Side-chain variation in a minibinder against a halobacterial MaoC dehydratase

The target is a MaoC domain-containing dehydratase from Halobacteria: MPEKSMAELESLVGERRQTVTDLTVEAGKVAEFARAIESQNEMFYDGEAAREAEYDDVPAPLTFTRVAYFPRYRVGDDGSSFGFNLGFDPERTVHGEQEYEYSRPVTVGDTLDGTTELVDVYQKPGTDGTLTFAVLETTYTDADAEVVVIERRTRIEREAADSQ

The starting design is a minibinder of 69 residues: GKTAASIINELIKKYPKVRIKYRFLTKDRLALEVRYIKDGKPVVLRAVVAPKDTGMTFEQVREEYAQNQ

The predicted pose of the binder on its target:
Amino acid sequence: MPEKSMAELESLVGERRQTVTDLTVEAGKVAEFARAIESQNEMFYDGEAAREAEYDDVPAPLTFTRVAYFPRYRVGDDGSSFGFNLGFDPERTVHGEQEYEYSRPVTVGDTLDGTTELVDVYQKPGTDGTLTFAVLETTYTDADAEVVVIERRTRIEREAADSQ
Amino acid sequence: GKTAASIINELIKKYPKVRIKYRFLTKDRLALEVRYIKDGKPVVLRAVVAPKDTGMTFEQVREEYAQNQ
């Protein structure tokens, strides 16, 4: 992928793209997710246990929307850039902080769509050159178009030492 | 016992907006911050937990930790 200048990256700020479609929260997938995190909490495996914990149905564990990274749910560009072609070199790209904002539990039976926005790009000096930051925000909405969870991710590209 | 993921799910059920922020300290430890509003006042909870306690799978940890090196 060709590198992009800061001006090119800044021109993408504010663009929104649908990046996830028809992510259905299935009981089997929630159970598999819960077993992968070694959860002993029965509410993730059994609707009766979930109702005893005062949920309407089995809730998904925290970060469950990460299953949206599977190709079957993506729309448009590949998911490695969260719907945006930033021109970052994968070998020099690291994650910054990650944040989730929940409006309600993600629950078995939900069908979610995700729209991603490039909300900011900026640079800071680092130890070995300029660091370039891209902040991406994915908003997951349910079938009634109500926001359920917002996921924010920061990708950081380090300056290439040998290409100077 | 209860995990961070279980506790956070209870908060998400009870409060209208729950914010969870994290970063890796090591592959087995992450700094977790949870913020919500209780009775009109902000609450901030902080802990160092294992990634699985926040609901991350082994695959997620491998991908995210490698990208944070």
């Amino acid at each position: 992928m060709p590198e992009k200048s800061m001006a090119e990256l800044e021109s993408l700020v504010g663009e929104r793209r649908q990046t996830v479609t028809d992510l259905t929260v299935e009981a089997g997938k929630v159970a598999e997710f819960a077993r992968a995190i070694e959860s002993q909490n029965e509410m993730f495996y059994d609707g009766e246990a979930a109702r005893e914990a005062e949920y309407d149905d089995v809730p998904a564990p925290l970060t469950f929307t990460r299953v949206a990274y599977f190709p079957r749910y993506r729309v448009g560009d590949d998911g490695s850039s969260f719907g945006f072609n930033l021109g970052f070199d994968p070998e020099r790209t690291v994650h910054g902080e990650q944040e989730y904002e929940y409006s309600r539990p993600v629950t078995v039976g939900d069908t979610l769509d995700g729209t991603t926005e490039l909300v900011d790009v900026y640079q800071k000096p680092g130890t070995d050159g300029t660091l370039t930051f891209a902040v991406l925000e994915t908003t997951y909405t349910d079938a009634d178009a109500e926001v359920v969870v917002i996921e924010r991710r920061t990708r950081i590209e380090r300056e290439a030492a040998d290409s100077q | 016992g209860k995990t961070a993921a279980s506790i956070i799910n209870e908060l998400i059920k009870k409060y209208p907006k729950v914010r969870i922020k994290y970063r890796f300290l090591t592959k087995d430890r992450l700094a977790l911050e949870v913020r919500y509003i209780k009775d009109g006042k902000p609450v901030v909870l902080r802990a160092v937990v294992a990634p699985k306690d926040t609901g991350m799978t082994f695959e997620q940890v491998r991908e995210e930790y490698a990208q944070n090196q």

The site centres on a target strand, whose Q98, Y100 and Y102 pair through the backbone with the binder's first strand. The binder's first helix lies against target Y55, L62 and P105, a binder loop passes target A36 and E38, and the second helix reaches target R66 and H95. All structures and outcomes described here are computed predictions, not experimental measurements. Each trial is compared with the reference, meaning the best design so far, and mutations are carried forward only where stated.

1. I12→Y with K17→M is predicted to be strongly unfavorable for binding. In the reference, I12 rests against target Y102, R104 and P105, and K17 against target E101. The variant cannot be placed reliably. Tyrosine may be too large for position 12, but this trial does not separate the mutations.

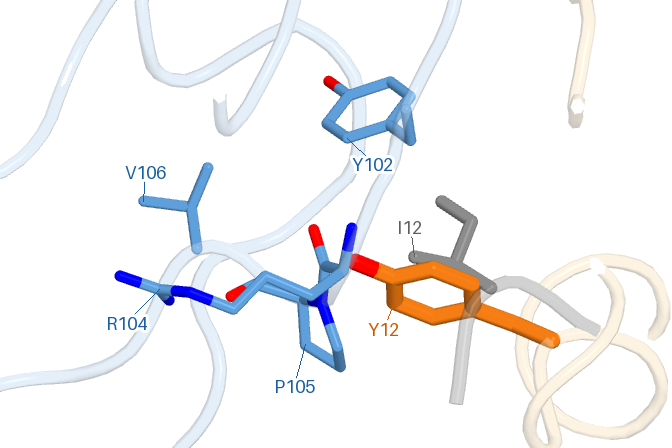
I12→Y overlaid on the reference pose, with the old side chain in gray, the new in orange, and target Y102, R104, P105 and V106 in blue. Dashes in these pictures mark polar contacts in a single prediction; a bond that most other predictions lack is treated as absent in the text.

2. K17→Q leaves the predicted hold on the target looser. Lysine lies along target E101, whereas glutamine only grazes E101 and Y102. Removing a positive charge beside a glutamate is the likely cost.

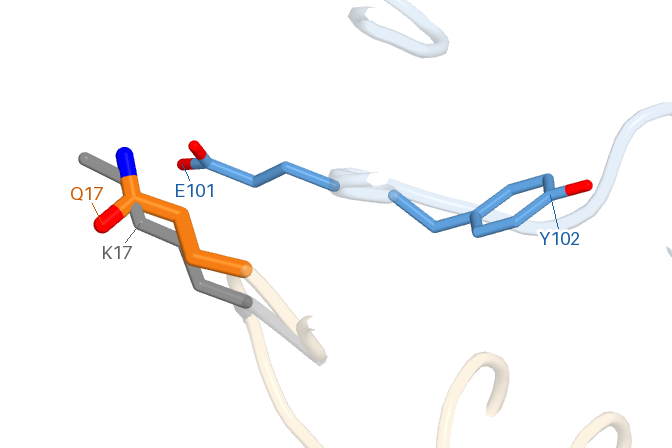
K17→Q beside target E101 and Y102.

3. The Q67→V variant, modelled with the target, seems no different as a binder. Valine exchanges hydrogen bonds and contact with target H95 for contact with target V94, suggesting that those bonds are worth little or are offset.

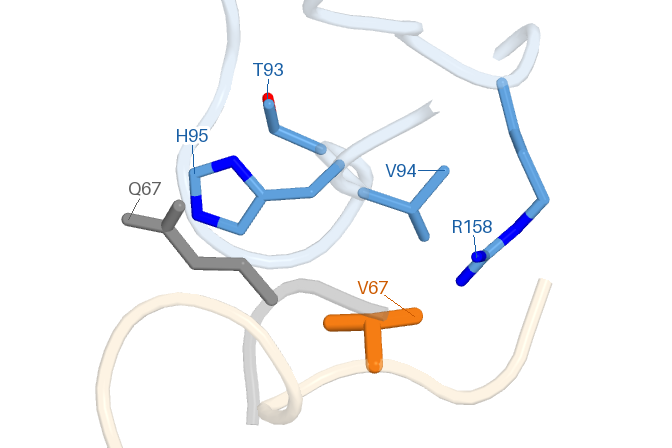
Q67→V with target T93, V94, H95 and R158.

4. I12→W has a strongly unfavorable predicted effect on binding, and no dependable bound arrangement emerges. Position 12 is the only change here. The space beside target Y102, R104 and P105 probably accommodates isoleucine but not an indole ring.

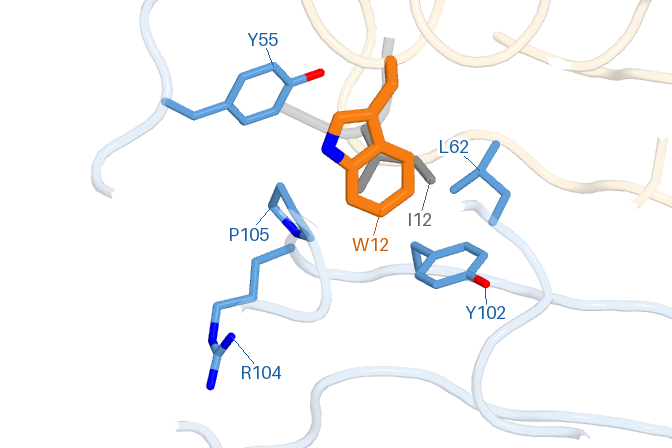
I12→W among target Y55, L62, Y102, R104 and P105.

5. K21→Y loosens the computed hold. Lysine spans target E97 and E99, while tyrosine meets only E99, to which it hydrogen-bonds. Binder Q60 also gains contact with target F70. Neither gain appears to replace a positive charge between acidic side chains.

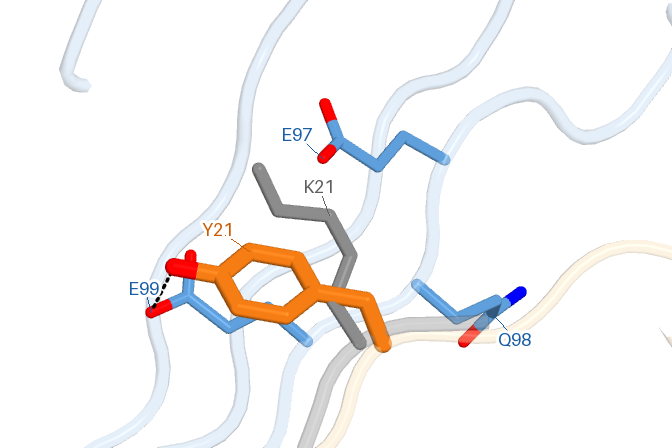
K21→Y beside target E97, Q98 and E99.

6. The modelled Q67→R variant binds about as well as the reference. Arginine stays against target H95 without the glutamine's hydrogen bonds, further suggesting that these are dispensable.

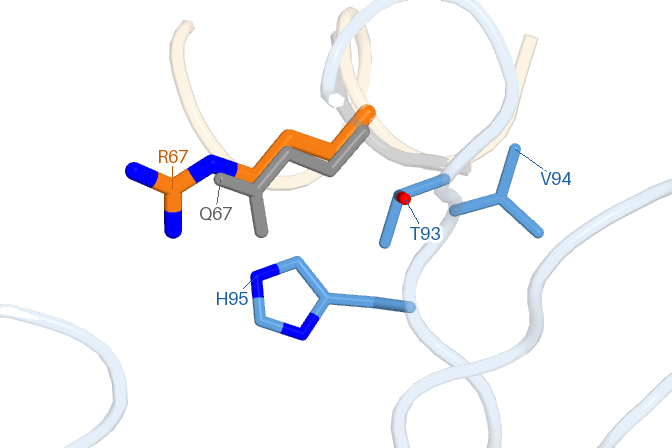
Q67→R with target T93, V94 and H95.

7. E10→V with I12→Y is computed to be highly unfavorable for binding, and the binder's placement becomes uncertain. In the reference, E10 only brushes target Y55, while I12 is seated against the target. Suspicion falls on the tyrosine, since aromatic residues at position 12 also accompany the large losses in trials 1 and 4.

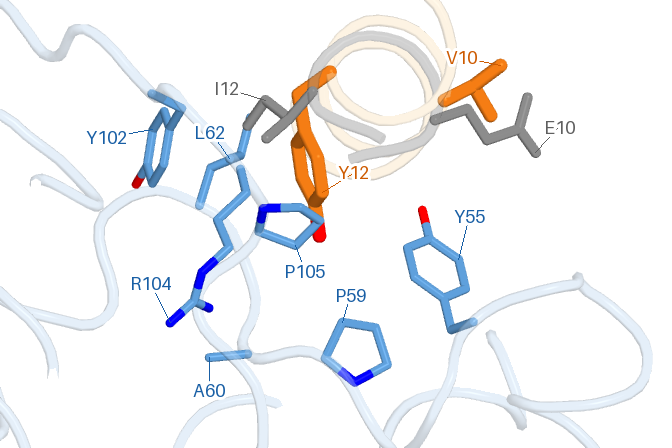
I12→Y and E10→V with target Y55, L62, Y102, R104 and P105.

8. E64→T leaves the predicted hold much as it was. The glutamate's salt bridge to target R66 disappears, and threonine finds no lasting partner. The pair may contribute little, as is common for salt bridges that compete with water.

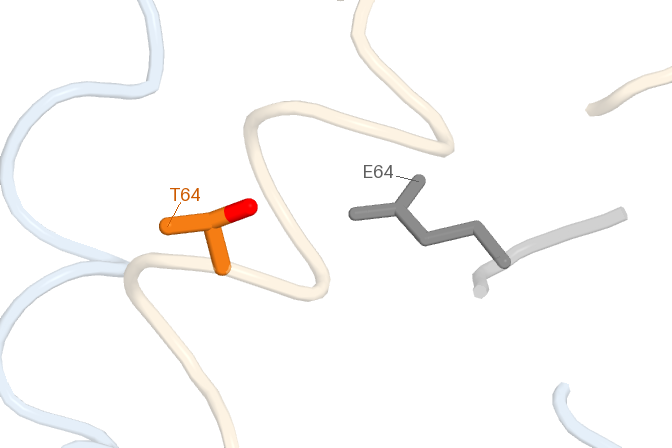
E64→T, with the reference laid onto the variant's pose and no target residue near enough to draw.

9. The variant with R19→L and E64→I is modelled as a weaker binder. Salt bridges from these positions to target E99 and R66, respectively, are lost, although L19 touches E99 and binder K21 now pairs with it. The binder shifts, giving up hydrogen bonds to target T63 and H95. Given trial 8, the loss of arginine is the likelier cause, though it is not isolated.

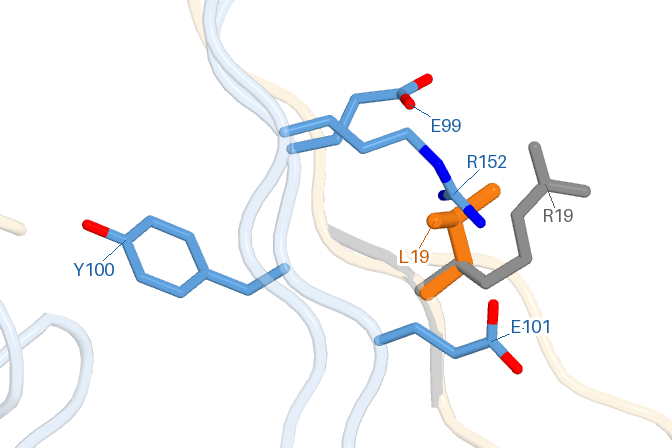
R19→L with target E99, Y100, E101 and R152.

10. K52→I is predicted to be unfavorable for binding. A salt bridge to target E38 gives way to nonpolar contact with target I37, and binder G55 and N68 lose hydrogen bonds to target T63 and H95. Added contacts along the first helix do not compensate, so the lysine may help to position its loop.

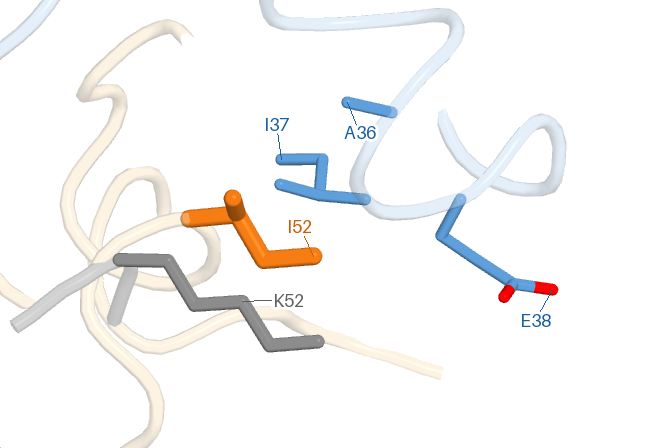
K52→I beside target A36, I37 and E38.

11. Q67→K with Q69→M leaves the expected hold essentially unchanged. Lysine touches target H95 without hydrogen bonding, and position 69 remains peripheral. A new salt bridge from binder E59 to target R72 may balance the lost bond from binder G55 to target T63.

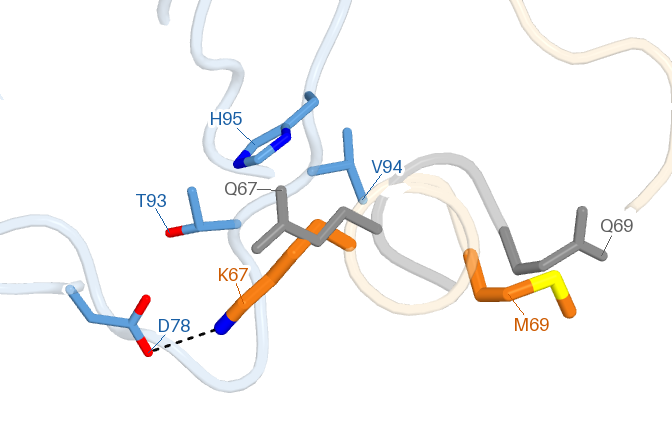
Q67→K and Q69→M with target D78, T93, V94 and H95.

12. The P16→Q variant appears, in the modelled complex, to bind like the reference. Proline and glutamine both merely skim the target near Y102, which suggests that this loop position contributes little directly.

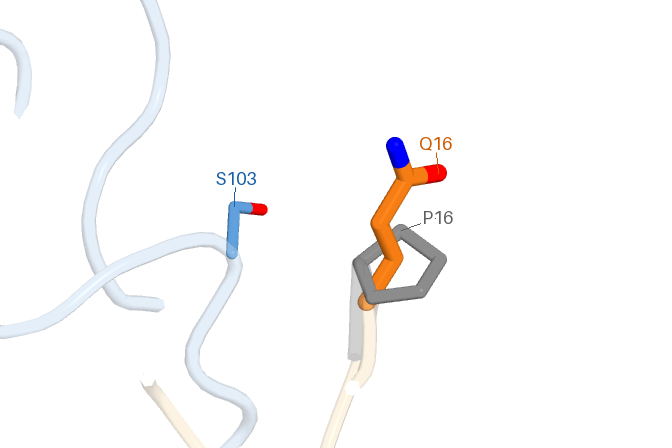
P16→Q near target S103.

13. I12→A with K21→V has an unfavorable computed effect on binding. Both positions keep their target neighbours: Y102, R104 and P105 for alanine, E97 and E99 for valine. Alanine fills less space and valine carries no charge, so either could account for the loss.

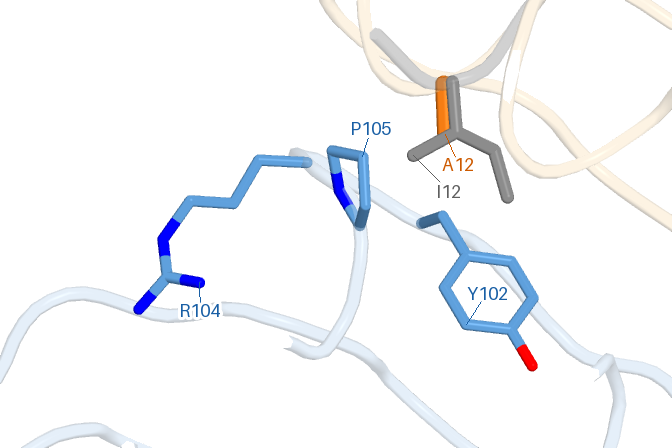
I12→A against target Y102, R104 and P105.

14. K13→G with Q60→F slackens the predicted hold. Glycine gives up a hydrogen bond to the backbone of target A53 and close contact with target E54 and Y55, while phenylalanine scarcely reaches target R66, the glutamine's partner. The binder moves and loses bonds to target H95. Glycine might also destabilize the helix, but the two mutations cannot be disentangled.

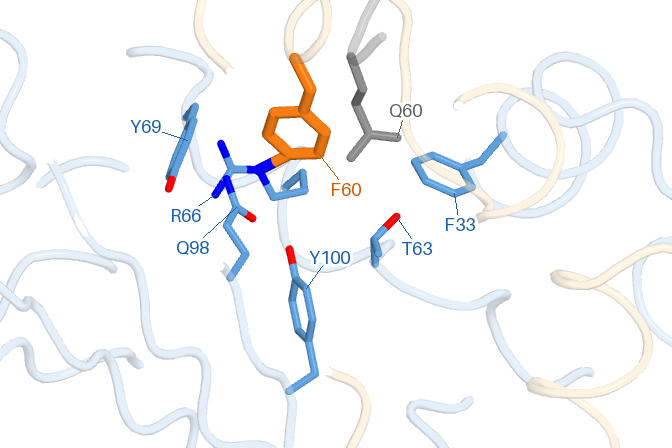
Q60→F with target F33, T63, R66, Y69, Q98 and Y100.

15. The A5→G variant, modelled with the target, is seemingly a stronger binder and becomes the reference. Either residue makes only glancing contact with target L62, although binder N9 now meets target M43. Removing the methyl group may let the helix settle differently, but the contacts at position 5 do not explain the gain.

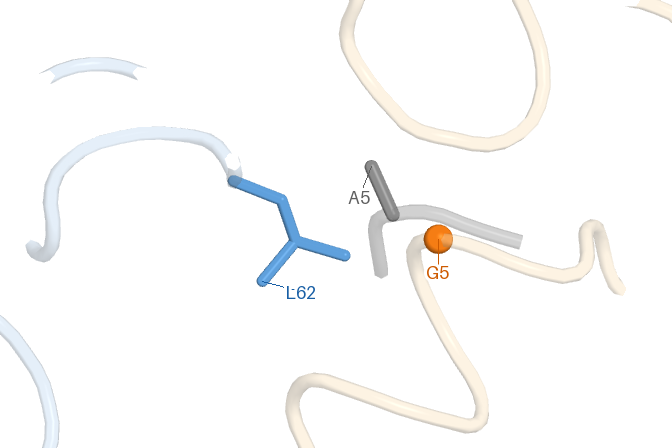
A5→G near target L62.

16. Q67→V, now made alongside G5, is predicted to be neutral for binding. Valine has no persistent partner, and both it and binder N68 lose contact with target H95. This end of the binder again appears to matter little.

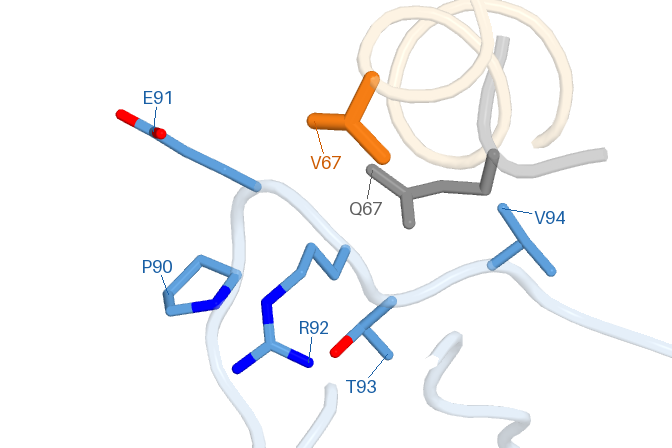
Q67→V near target P90 through V94, with the reference laid onto the variant's pose.

17. V18→F leaves the computed hold far looser. The backbone bond to target Y102 survives, but the binder shifts, losing contacts with target M43 and E54 and the bond from its G55 to target T63. The ring probably forces a poorer fit, despite new contacts made by binder I20 and Y22.

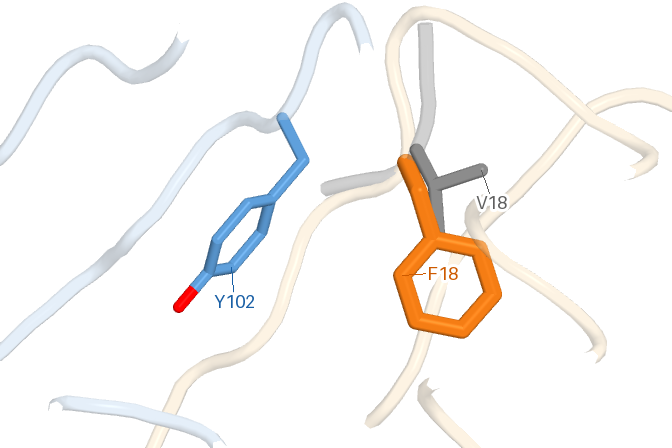
V18→F beside target Y102.

18. The N9→L variant is modelled as a stronger binder and becomes the reference. Asparagine touches target M43 and hydrogen-bonds through its backbone to target Y55, whereas leucine lies against target F44 and L62. This nonpolar surface plausibly suits a hydrocarbon side chain better than an amide, outweighing the lost contact between binder Q60 and target R66.

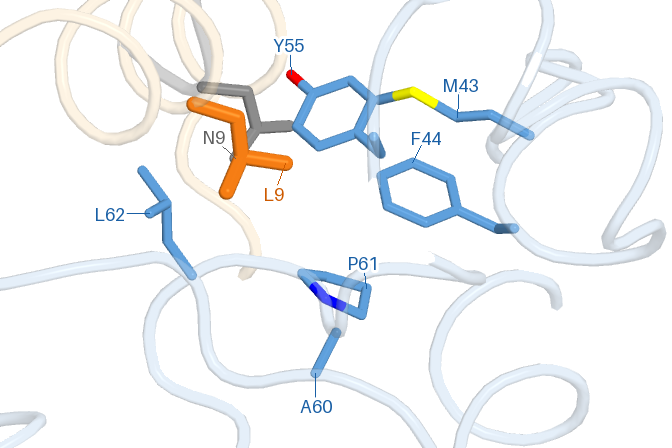
N9→L among target M43, F44, Y55, A60, P61 and L62.

19. S6→E with T54→L is predicted to be favorable for binding, and both are kept. Where serine hardly reaches the target, glutamate hydrogen-bonds to target N41 and rests against N41 and F44. Position 54 remains marginal, near target L62. Binder Q60 regains target R66, while binder R19 loses its salt bridge to target E99. The contacts point to E6, but neither mutation is tested alone.

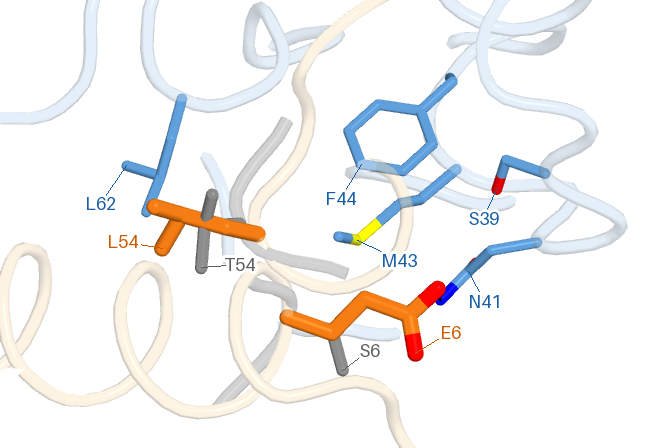
S6→E and T54→L with target S39, N41, M43, F44 and L62.

The best design overall carries A5→G, S6→E, N9→L and T54→L, and is predicted to bind far better than the start, with a confidently modelled interface: GKTAGEIILELIKKYPKVRIKYRFLTKDRLALEVRYIKDGKPVVLRAVVAPKDLGMTFEQVREEYAQNQ

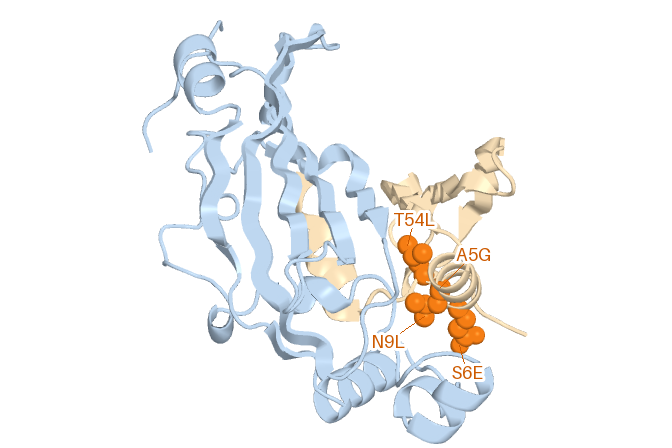
The final complex, with the target in pale blue, the binder in pale orange, and side chains that differ from the start as orange spheres.

The predictions favor a binder whose V18, I20 and Y22 pair through the backbone with target Y102, Y100 and Q98. The intervening K17, R19 and K21 face the acidic row of target E101, E99 and E97 and are best kept positive, although the evidence for R19 comes from a double mutation. Binder K52 likewise suits target E38.

On the binder's first helix, the predictions favor glycine at position 5, leucine at 9 against target F44 and L62, and a medium-sized aliphatic residue, isoleucine, at 12. Glutamate at 6, reaching target N41, is favored in combination with leucine at 54. Aromatic residues at binder positions 12 and 18 accompany the largest predicted losses and are the main thing to avoid, and combining K13→G with Q60→F is also disfavored. Binder positions 16, 64, 67 and 69 can accept substitution with little predicted change.